Editing a nanobody against Shewanella YggL

The target was the 50S ribosome-binding protein YggL from Shewanella, or possibly one domain of it. The site was the face of a helix together with the beta strand beside it, and the binder was a 119-residue nanobody. All structures and outcomes here were predicted computationally, and none was checked by experiment.

Target sequence: MKLDKVTTKKRRLRKKLFLGEFQQLGMRIHCQLSCRDLDLVEQLLNDLIDMMHEYKLLICVDAGTDELNALIWPGSSYSSISDTDKQLVLNWLEQRPEVNELNDLGTLDVHHDHF

Starting nanobody: QVQLVESGGGLVQAGGSLRLSCAASGSGYILLERGWYRQAPGKQRELVATITSGGIINYADSVKGRFTISRDNAKNTVYLQMNSLKPEDTAVYYCRHAYLDRGVLVRYWGQGTQVTVSS

This is the structural model for those sequences.
Amino acid sequence: MKLDKVTTKKRRLRKKLFLGEFQQLGMRIHCQLSCRDLDLVEQLLNDLIDMMHEYKLLICVDAGTDELNALIWPGSSYSSISDTDKQLVLNWLEQRPEVNELNDLGTLDVHHDHF
Amino acid sequence: QVQLVESGGGLVQAGGSLRLSCAASGSGYILLERGWYRQAPGKQRELVATITSGGIINYADSVKGRFTISRDNAKNTVYLQMNSLKPEDTAVYYCRHAYLDRGVLVRYWGQGTQVTVSS
Repeated sequence: MKLDKVTTKKRRLRKKLFLGEFQQLGMRIHCQLSCRDLDLVEQLLNDLIDMMHEYKLLICVDAGTDELNALIWPGSSYSSISDTDKQLVLNWLEQRPEVNELNDLGTLDVHHDHF
Repeated sequence: QVQLVESGGGLVQAGGSLRLSCAASGSGYILLERGWYRQAPGKQRELVATITSGGIINYADSVKGRFTISRDNAKNTVYLQMNSLKPEDTAVYYCRHAYLDRGVLVRYWGQGTQVTVSS
């Protein structure tokens, strides 16, 4: 096997596994919520999902009446979350009346870190 | 739209049994997994039992042989049968559904139901 073949397999594996130059970072957030019931959480989730689609962001969300945790990253391949996208998300959540406390927990590797 | 309604908690003597139910309603999503978690005062929330849409079941070691997760897909309901209860099982029990809604992975928690096991 020649160096080119070894390099191609190594790069191909890095790309397949989202490692090195193919790493994708998302923003991690936590919100405390003041939702009286799950209907309010459901409405927040519906609106959040719509917002994500409008701005071409992807999300994995964990939510109940007392808190919401999310990992948010761009829909474009091999892209990491930008400062512009972070501010858009934080401003949107801060305007929600059901969000009592909003915490930006920093970035997280979308594919390899535990969310 | 998913709605979760938990029931079946309460006060029971050690050695007793309880059955928790979590009924889900709504449509337009793809169910991946259902499960039960619990949180005792001052402790982190921990997995109790899960069942995937394909029927793969997983239990925490502390409840194996005493607890049984099951489902009734026609009623869109997941159950946790809890036998041989111990005071250490005292916690708020949460139902969780993991599903895809318009391509988004959602882990959605119920409001919780208190289980208290007296000695």

Numbering runs sequentially along each chain rather than following an antibody scheme. At the start, the nanobody's CDR3 and the framework just after it lay along the target strand, with binder L105, R107 and W109 making backbone hydrogen bonds to target V61 and A63. Other CDR3 side chains reached the helix, between target L38 and H53. Each design was made from the running best and compared with it.

With Y108L, in CDR3, the predicted affinity for the target rose. The tyrosine had packed against target L38, V41 and L45 and hydrogen-bonded to the L38 backbone. Leucine gave up that bond and only brushed those residues, along with E42 and A63. The lighter contacts don't explain the gain, though a smaller nonpolar side chain may sit more easily between helix and strand. Y108L was carried forward.

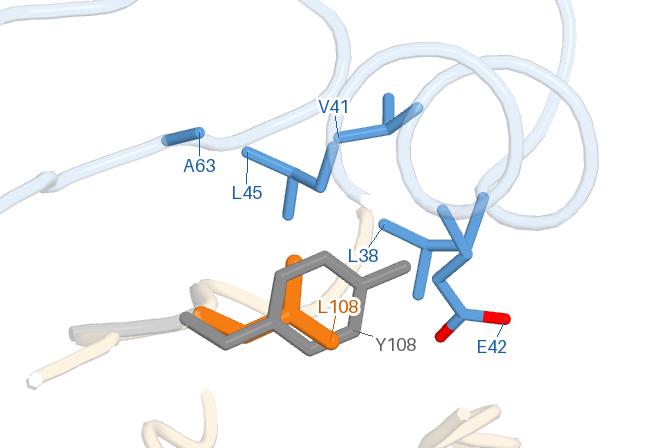
Y108L beside target L38, V41, E42, L45 and A63, with the old side chain gray, the new one orange and target residues blue. The close-ups each come from a single predicted structure, whose polar contacts are dashed; the text counts only contacts that most of the models share.

In the R102K variant, also a CDR3 edit, the modelled interaction was weakened. Arginine had formed a salt bridge with target D50, hydrogen-bonded to N46 and packed against I49 and H53. Lysine kept the D50 and H53 contacts but lost the others. The charge was the same, so the difference probably lay in arginine's broad guanidinium group, which can serve several partners at once.

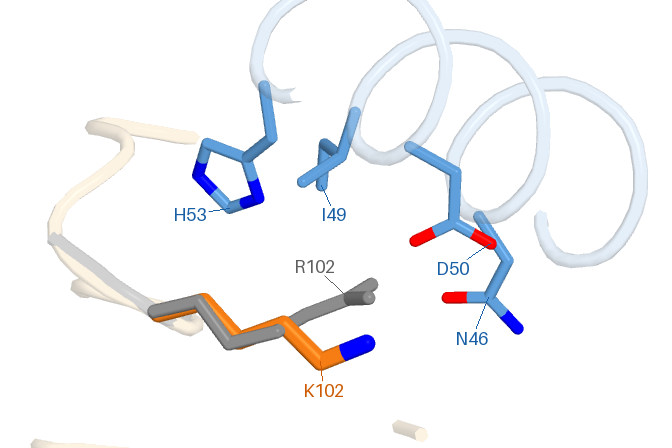
R102K with target N46, I49, D50 and H53.

The next design paired Y99V and V104F in CDR3, and predicted binding was diminished. Binder Y99 had only grazed target L45, and valine there made no lasting contact. At 104, phenylalanine kept valine's packing on target I49 and I59 and added M52, H53 and L58. The ring may have crowded the site, or Y99 may have supported the loop; the two edits can't be separated.

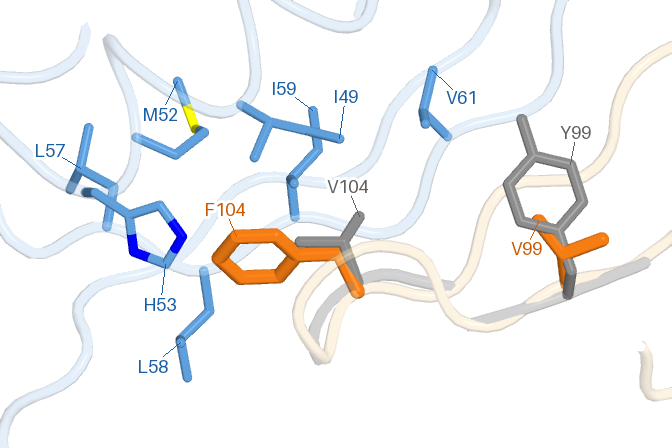
V104F and Y99V with target I49, M52, H53, L57, L58, I59 and V61.

With L108E, the computed affinity fell sharply. Leucine's light contacts gave way to a complex that could not be placed with confidence. A likely reason is that glutamate brought a negative charge to the nonpolar patch of target L38, V41 and L45, with the acidic E42 close by.

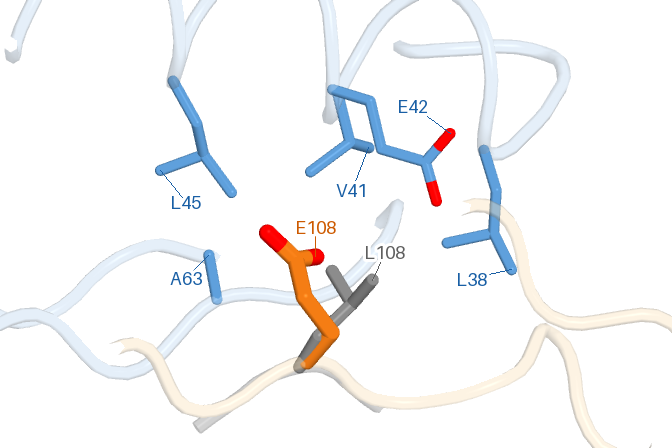
L108E laid onto the earlier design's pose, with target L38, V41, E42, L45 and A63.

In the variant with G54D and L108Y, the predicted interaction was greatly weakened. Binder position 54, in CDR2, had no steady contact with the target as either residue. The restored tyrosine regained its packing on target L38, V41 and L45 and its bond to the L38 backbone. The earlier comparison had favored leucine here, so the reversion probably cost something, but G54D may have added to the loss.

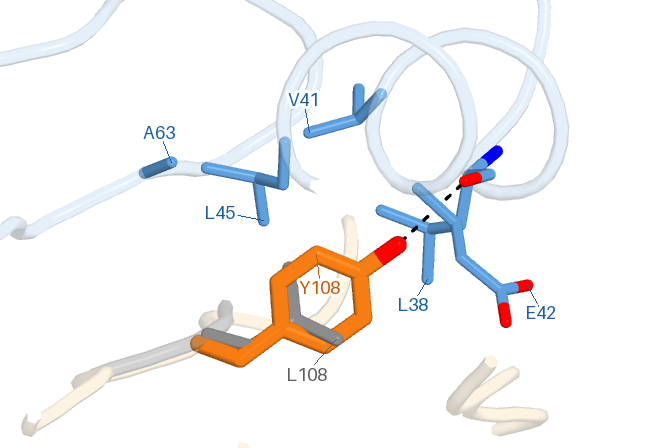
L108Y with target L38, V41, E42, L45 and A63.

For the mutant carrying G28S in CDR1 and D101I in CDR3, modelled binding was enhanced. Binder position 28 stayed clear of the target, while position 101 packed on target I49 both before and after. Isoleucine plausibly suited that greasy neighbor better than aspartate and removed a negative charge near an acidic helix, though neither edit was tested alone.

Elsewhere, binder Q1 gained a backbone hydrogen bond to target D39, V2 packed on target E42, and R102 bonded to the backbone of target N46. Binder Q111 lost its contacts with target R36 and T65. Both edits joined Y108L in the running best.

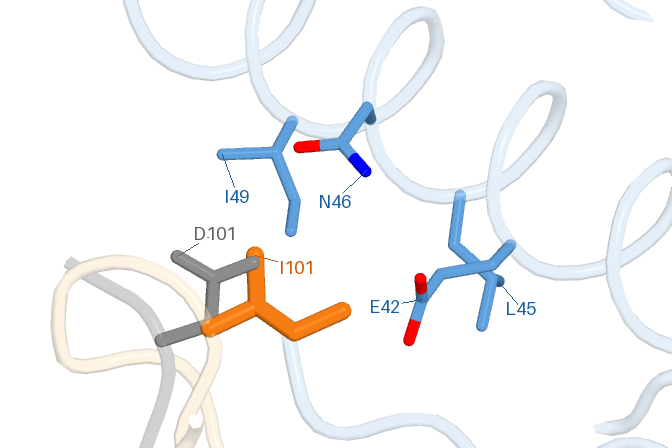
D101I with target E42, L45, N46 and I49.

With Y29N, in CDR1, the predicted affinity stayed about where it was. The tyrosine had rested on target E42, which asparagine hardly reached. Binder I101 picked up packing on E42, perhaps compensating, and the N-terminal contacts shifted around target L38 and D39. The ring seemed dispensable in this background, but the running best kept Y29.

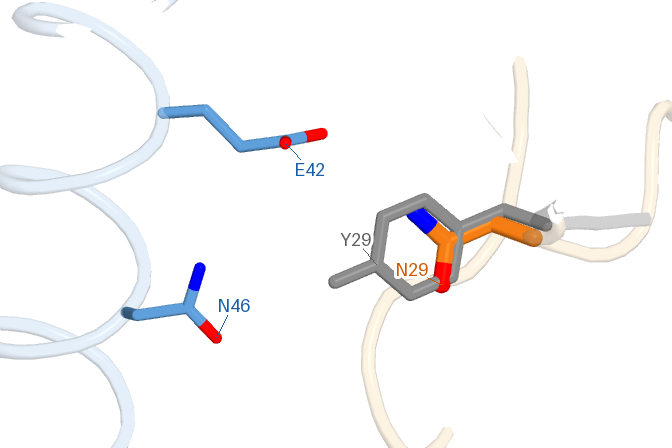
Y29N with target E42 and N46.

In the L108H variant, the computed interaction was much weaker. In the running best, leucine now packed on target A63, and histidine hydrogen-bonded to that residue's backbone instead. Binder R107 gained a salt bridge with target D62, but binder W109 lost its backbone bond to A63, and binder V2 and L4 came off the helix. A polar ring at 108 appeared to disturb both the strand pairing and the packing next to it.

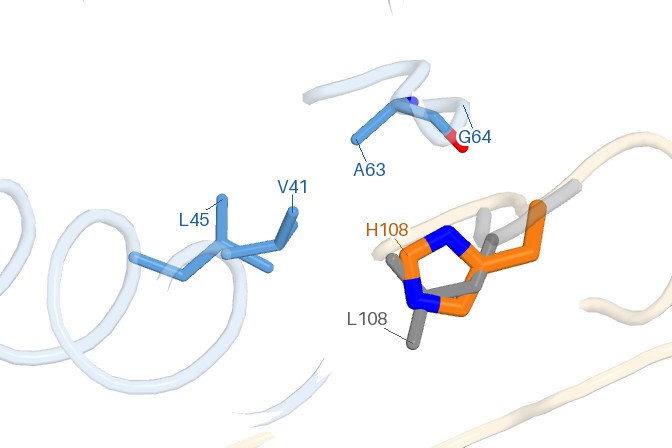
L108H with target V41, L45, A63 and G64.

The next mutant was R34Q, at the end of CDR1, and predicted binding was enhanced. Neither side chain made steady contact with the target, and the only interface change was the loss of binder Q1's backbone bond to target D39. The contacts don't account for this result, although an indirect effect on the nanobody's loops is possible. R34Q was added to the running best.

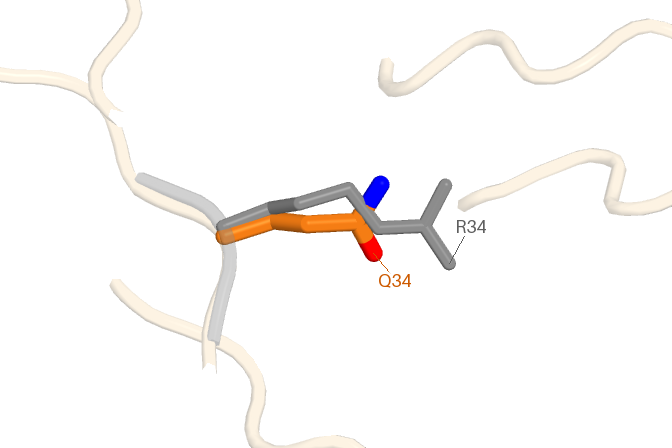
R34Q, with no target residue close enough to be drawn.

With R102I, the modelled affinity dropped steeply. Arginine had been bonded to both the side chain and backbone of target N46, packed on I49 and paired with D50. Isoleucine had only a backbone hydrogen bond to H53. Binder Q1 and V2 moved toward target L45 and N46, and binder Y29 lost its hold on target E42. That rearrangement suggests the arginine helped fix the nanobody's position along the helix.

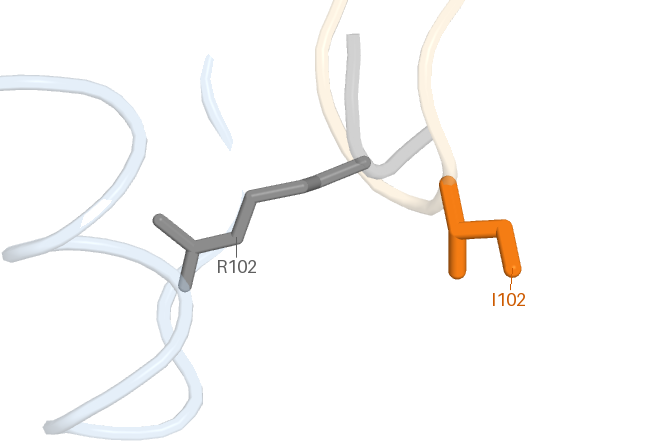
R102I with the old binder laid onto the new pose, and no target residue close enough to be drawn.

In the variant combining R102L and L108Q, the predicted interaction was severely weakened. No reliable binding pose emerged to replace arginine's contacts with target N46, I49 and D50 or leucine's packing on A63. One edit removed a charged anchor and the other put a polar amide into a nonpolar patch. Either could have been responsible, given the other substitutions at these positions.

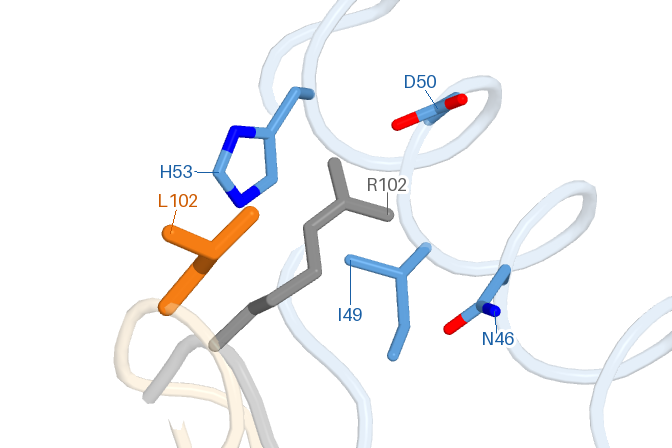
R102L with target N46, I49, D50 and H53.

For the CDR3 mutant L105K, computed binding was roughly preserved. Leucine and lysine made the same backbone hydrogen bond with target V61. This position evidently worked through its main chain, which would explain why it tolerated a switch from nonpolar to charged. The running best kept L105.

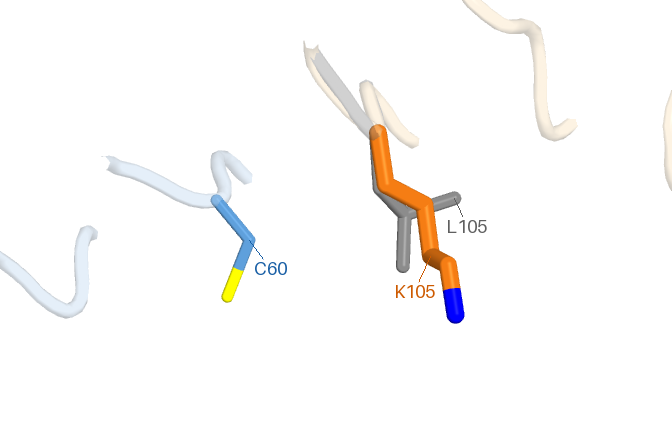
L105K with target C60.

With Y29F and I101K together, the predicted affinity fell. Binder Y29 had been hydrogen-bonded to and packed against target E42, and phenylalanine, lacking the hydroxyl, lost both contacts. Where I101 had lightly touched target N46 and I49, lysine packed on I49, bonded to N46 and formed a salt bridge with E42.

However, binder R102 lost a hydrogen bond to N46, and binder L108 moved from target A63 to L38. The lysine may have competed with R102 for N46. Y29N had been tolerated earlier, which hints at I101K as the cause, but the background differed and neither edit was isolated.

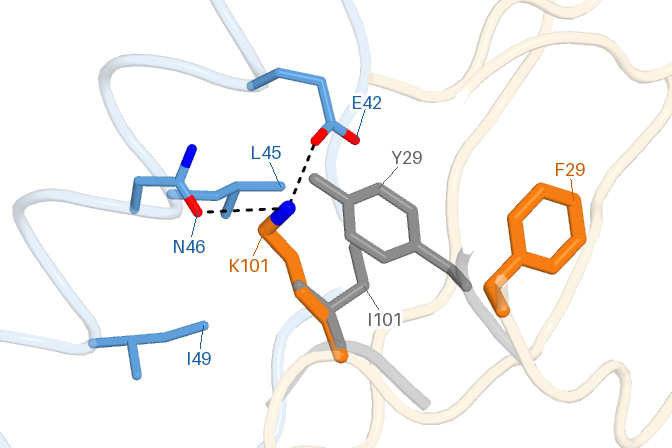
I101K and Y29F with target E42, L45, N46 and I49.

When R102K was tried on the updated running best, the modelled interaction was weakened. Lysine retained arginine's packing on target I49 and its salt bridge with D50, but none of the hydrogen bonding to N46. Binder L105 and V2 also lost backbone bonds to target V61 and E42, respectively, while binder Y99 gained a hydrogen bond to E42 and V2 packed on L38. Both lysine designs lost N46, which supports the idea that positive charge was only part of arginine's job.

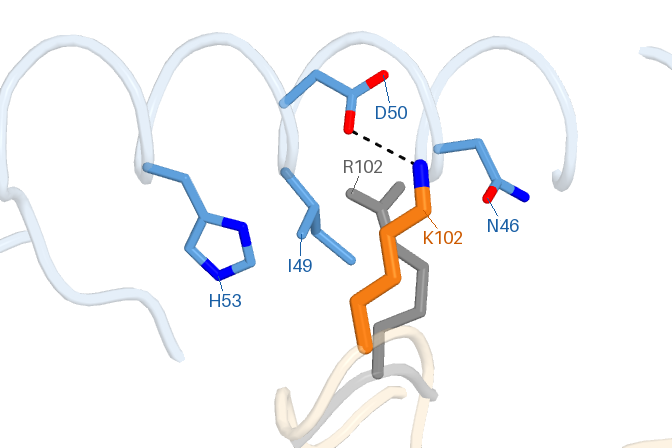
R102K with target N46, I49, D50 and H53.

For the CDR3 mutant V106I, predicted binding was diminished. Valine had just skimmed target L45 and V61, and isoleucine packed against both. Closer nonpolar contact would normally be welcome, so the contacts don't explain the loss. The extra methyl group may have been too much for the space beside the paired strands.

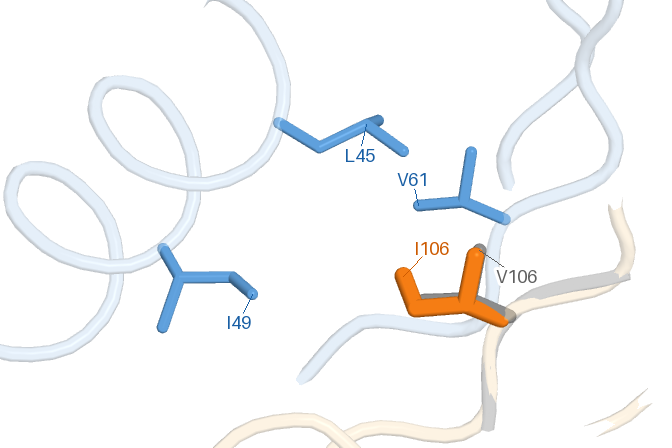
V106I with target L45, I49 and V61.

With R107V, in CDR3, the computed affinity fell a long way. Valine kept the backbone hydrogen bonds to target V61 and A63 and still packed on D62, and the only contact lost was binder W109's packing on A63. That seems too little for so large a drop. Arginine's charge may have complemented the acidic D62 even without a steady salt bridge.

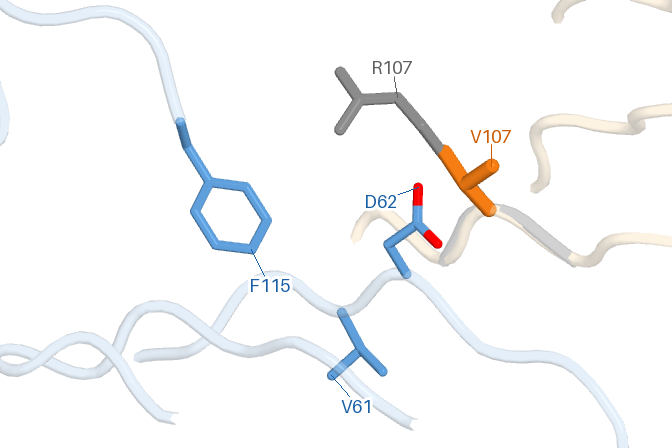
R107V with target V61, D62 and F115.

In the L108P variant, the predicted interaction was drastically weakened. Leucine's packing on target A63 was replaced by no dependable pose at all. Proline has no backbone NH and restricts the main chain, so it probably distorted the segment between binder R107 and W109, both of which paired with the target strand.

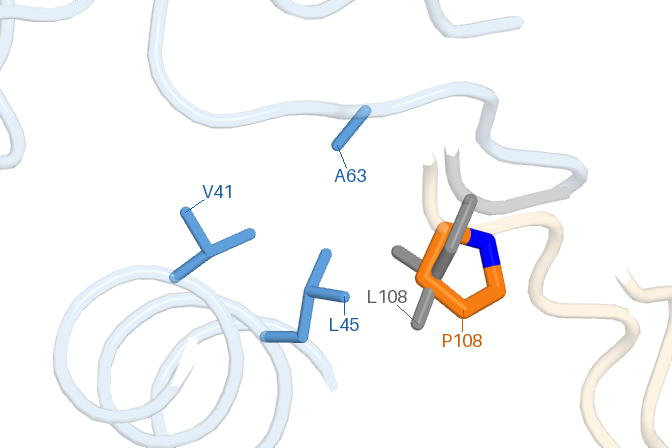
L108P with target V41, L45 and A63.

The best design overall was the one completed by R34Q, carrying G28S, R34Q, D101I and Y108L. Its predicted binding was far better than that of the starting nanobody, and its interface was modelled with confidence.

Final nanobody: QVQLVESGGGLVQAGGSLRLSCAASGSSYILLEQGWYRQAPGKQRELVATITSGGIINYADSVKGRFTISRDNAKNTVYLQMNSLKPEDTAVYYCRHAYLIRGVLVRLWGQGTQVTVSS

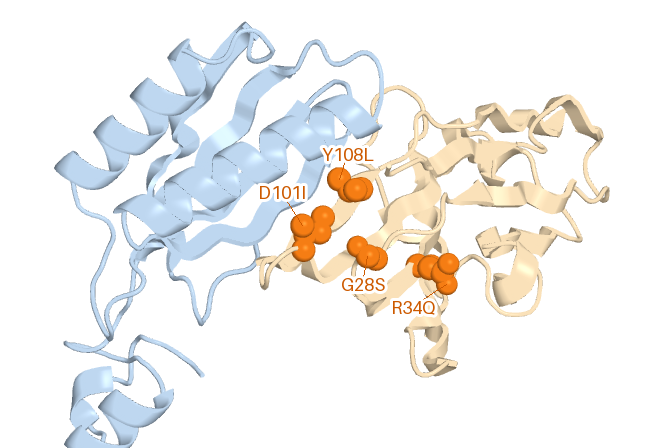
The whole final complex, with the target pale blue, the binder pale orange and side chains that differ from the start as orange spheres.

For this target, the predictions favored a binder that pairs its backbone with target V61 and A63 through positions 105, 107 and 109 while holding the neighboring helix. Arginine was preferred at 102, where it engaged target N46, I49 and D50, and at 107, beside target D62. Leucine was the best residue tried at 108, and the small valines at 104 and 106 were never bettered. W109 against target D62 and A63, and the N-terminus against target L38, D39 and E42, completed the interface, though neither was edited. Isoleucine at 101 and serine at 28 were favored as a pair, and glutamine at 34 helped for reasons that remained unclear. Position 105 accepted lysine, and position 29 accepted asparagine.

The predictions argued against replacing either interface arginine, putting charged, polar, aromatic or proline residues at 108, or enlarging 106 and possibly 104. Extra contacts were a poor guide here, since several designs gained them at the edited position and still had weaker predicted binding.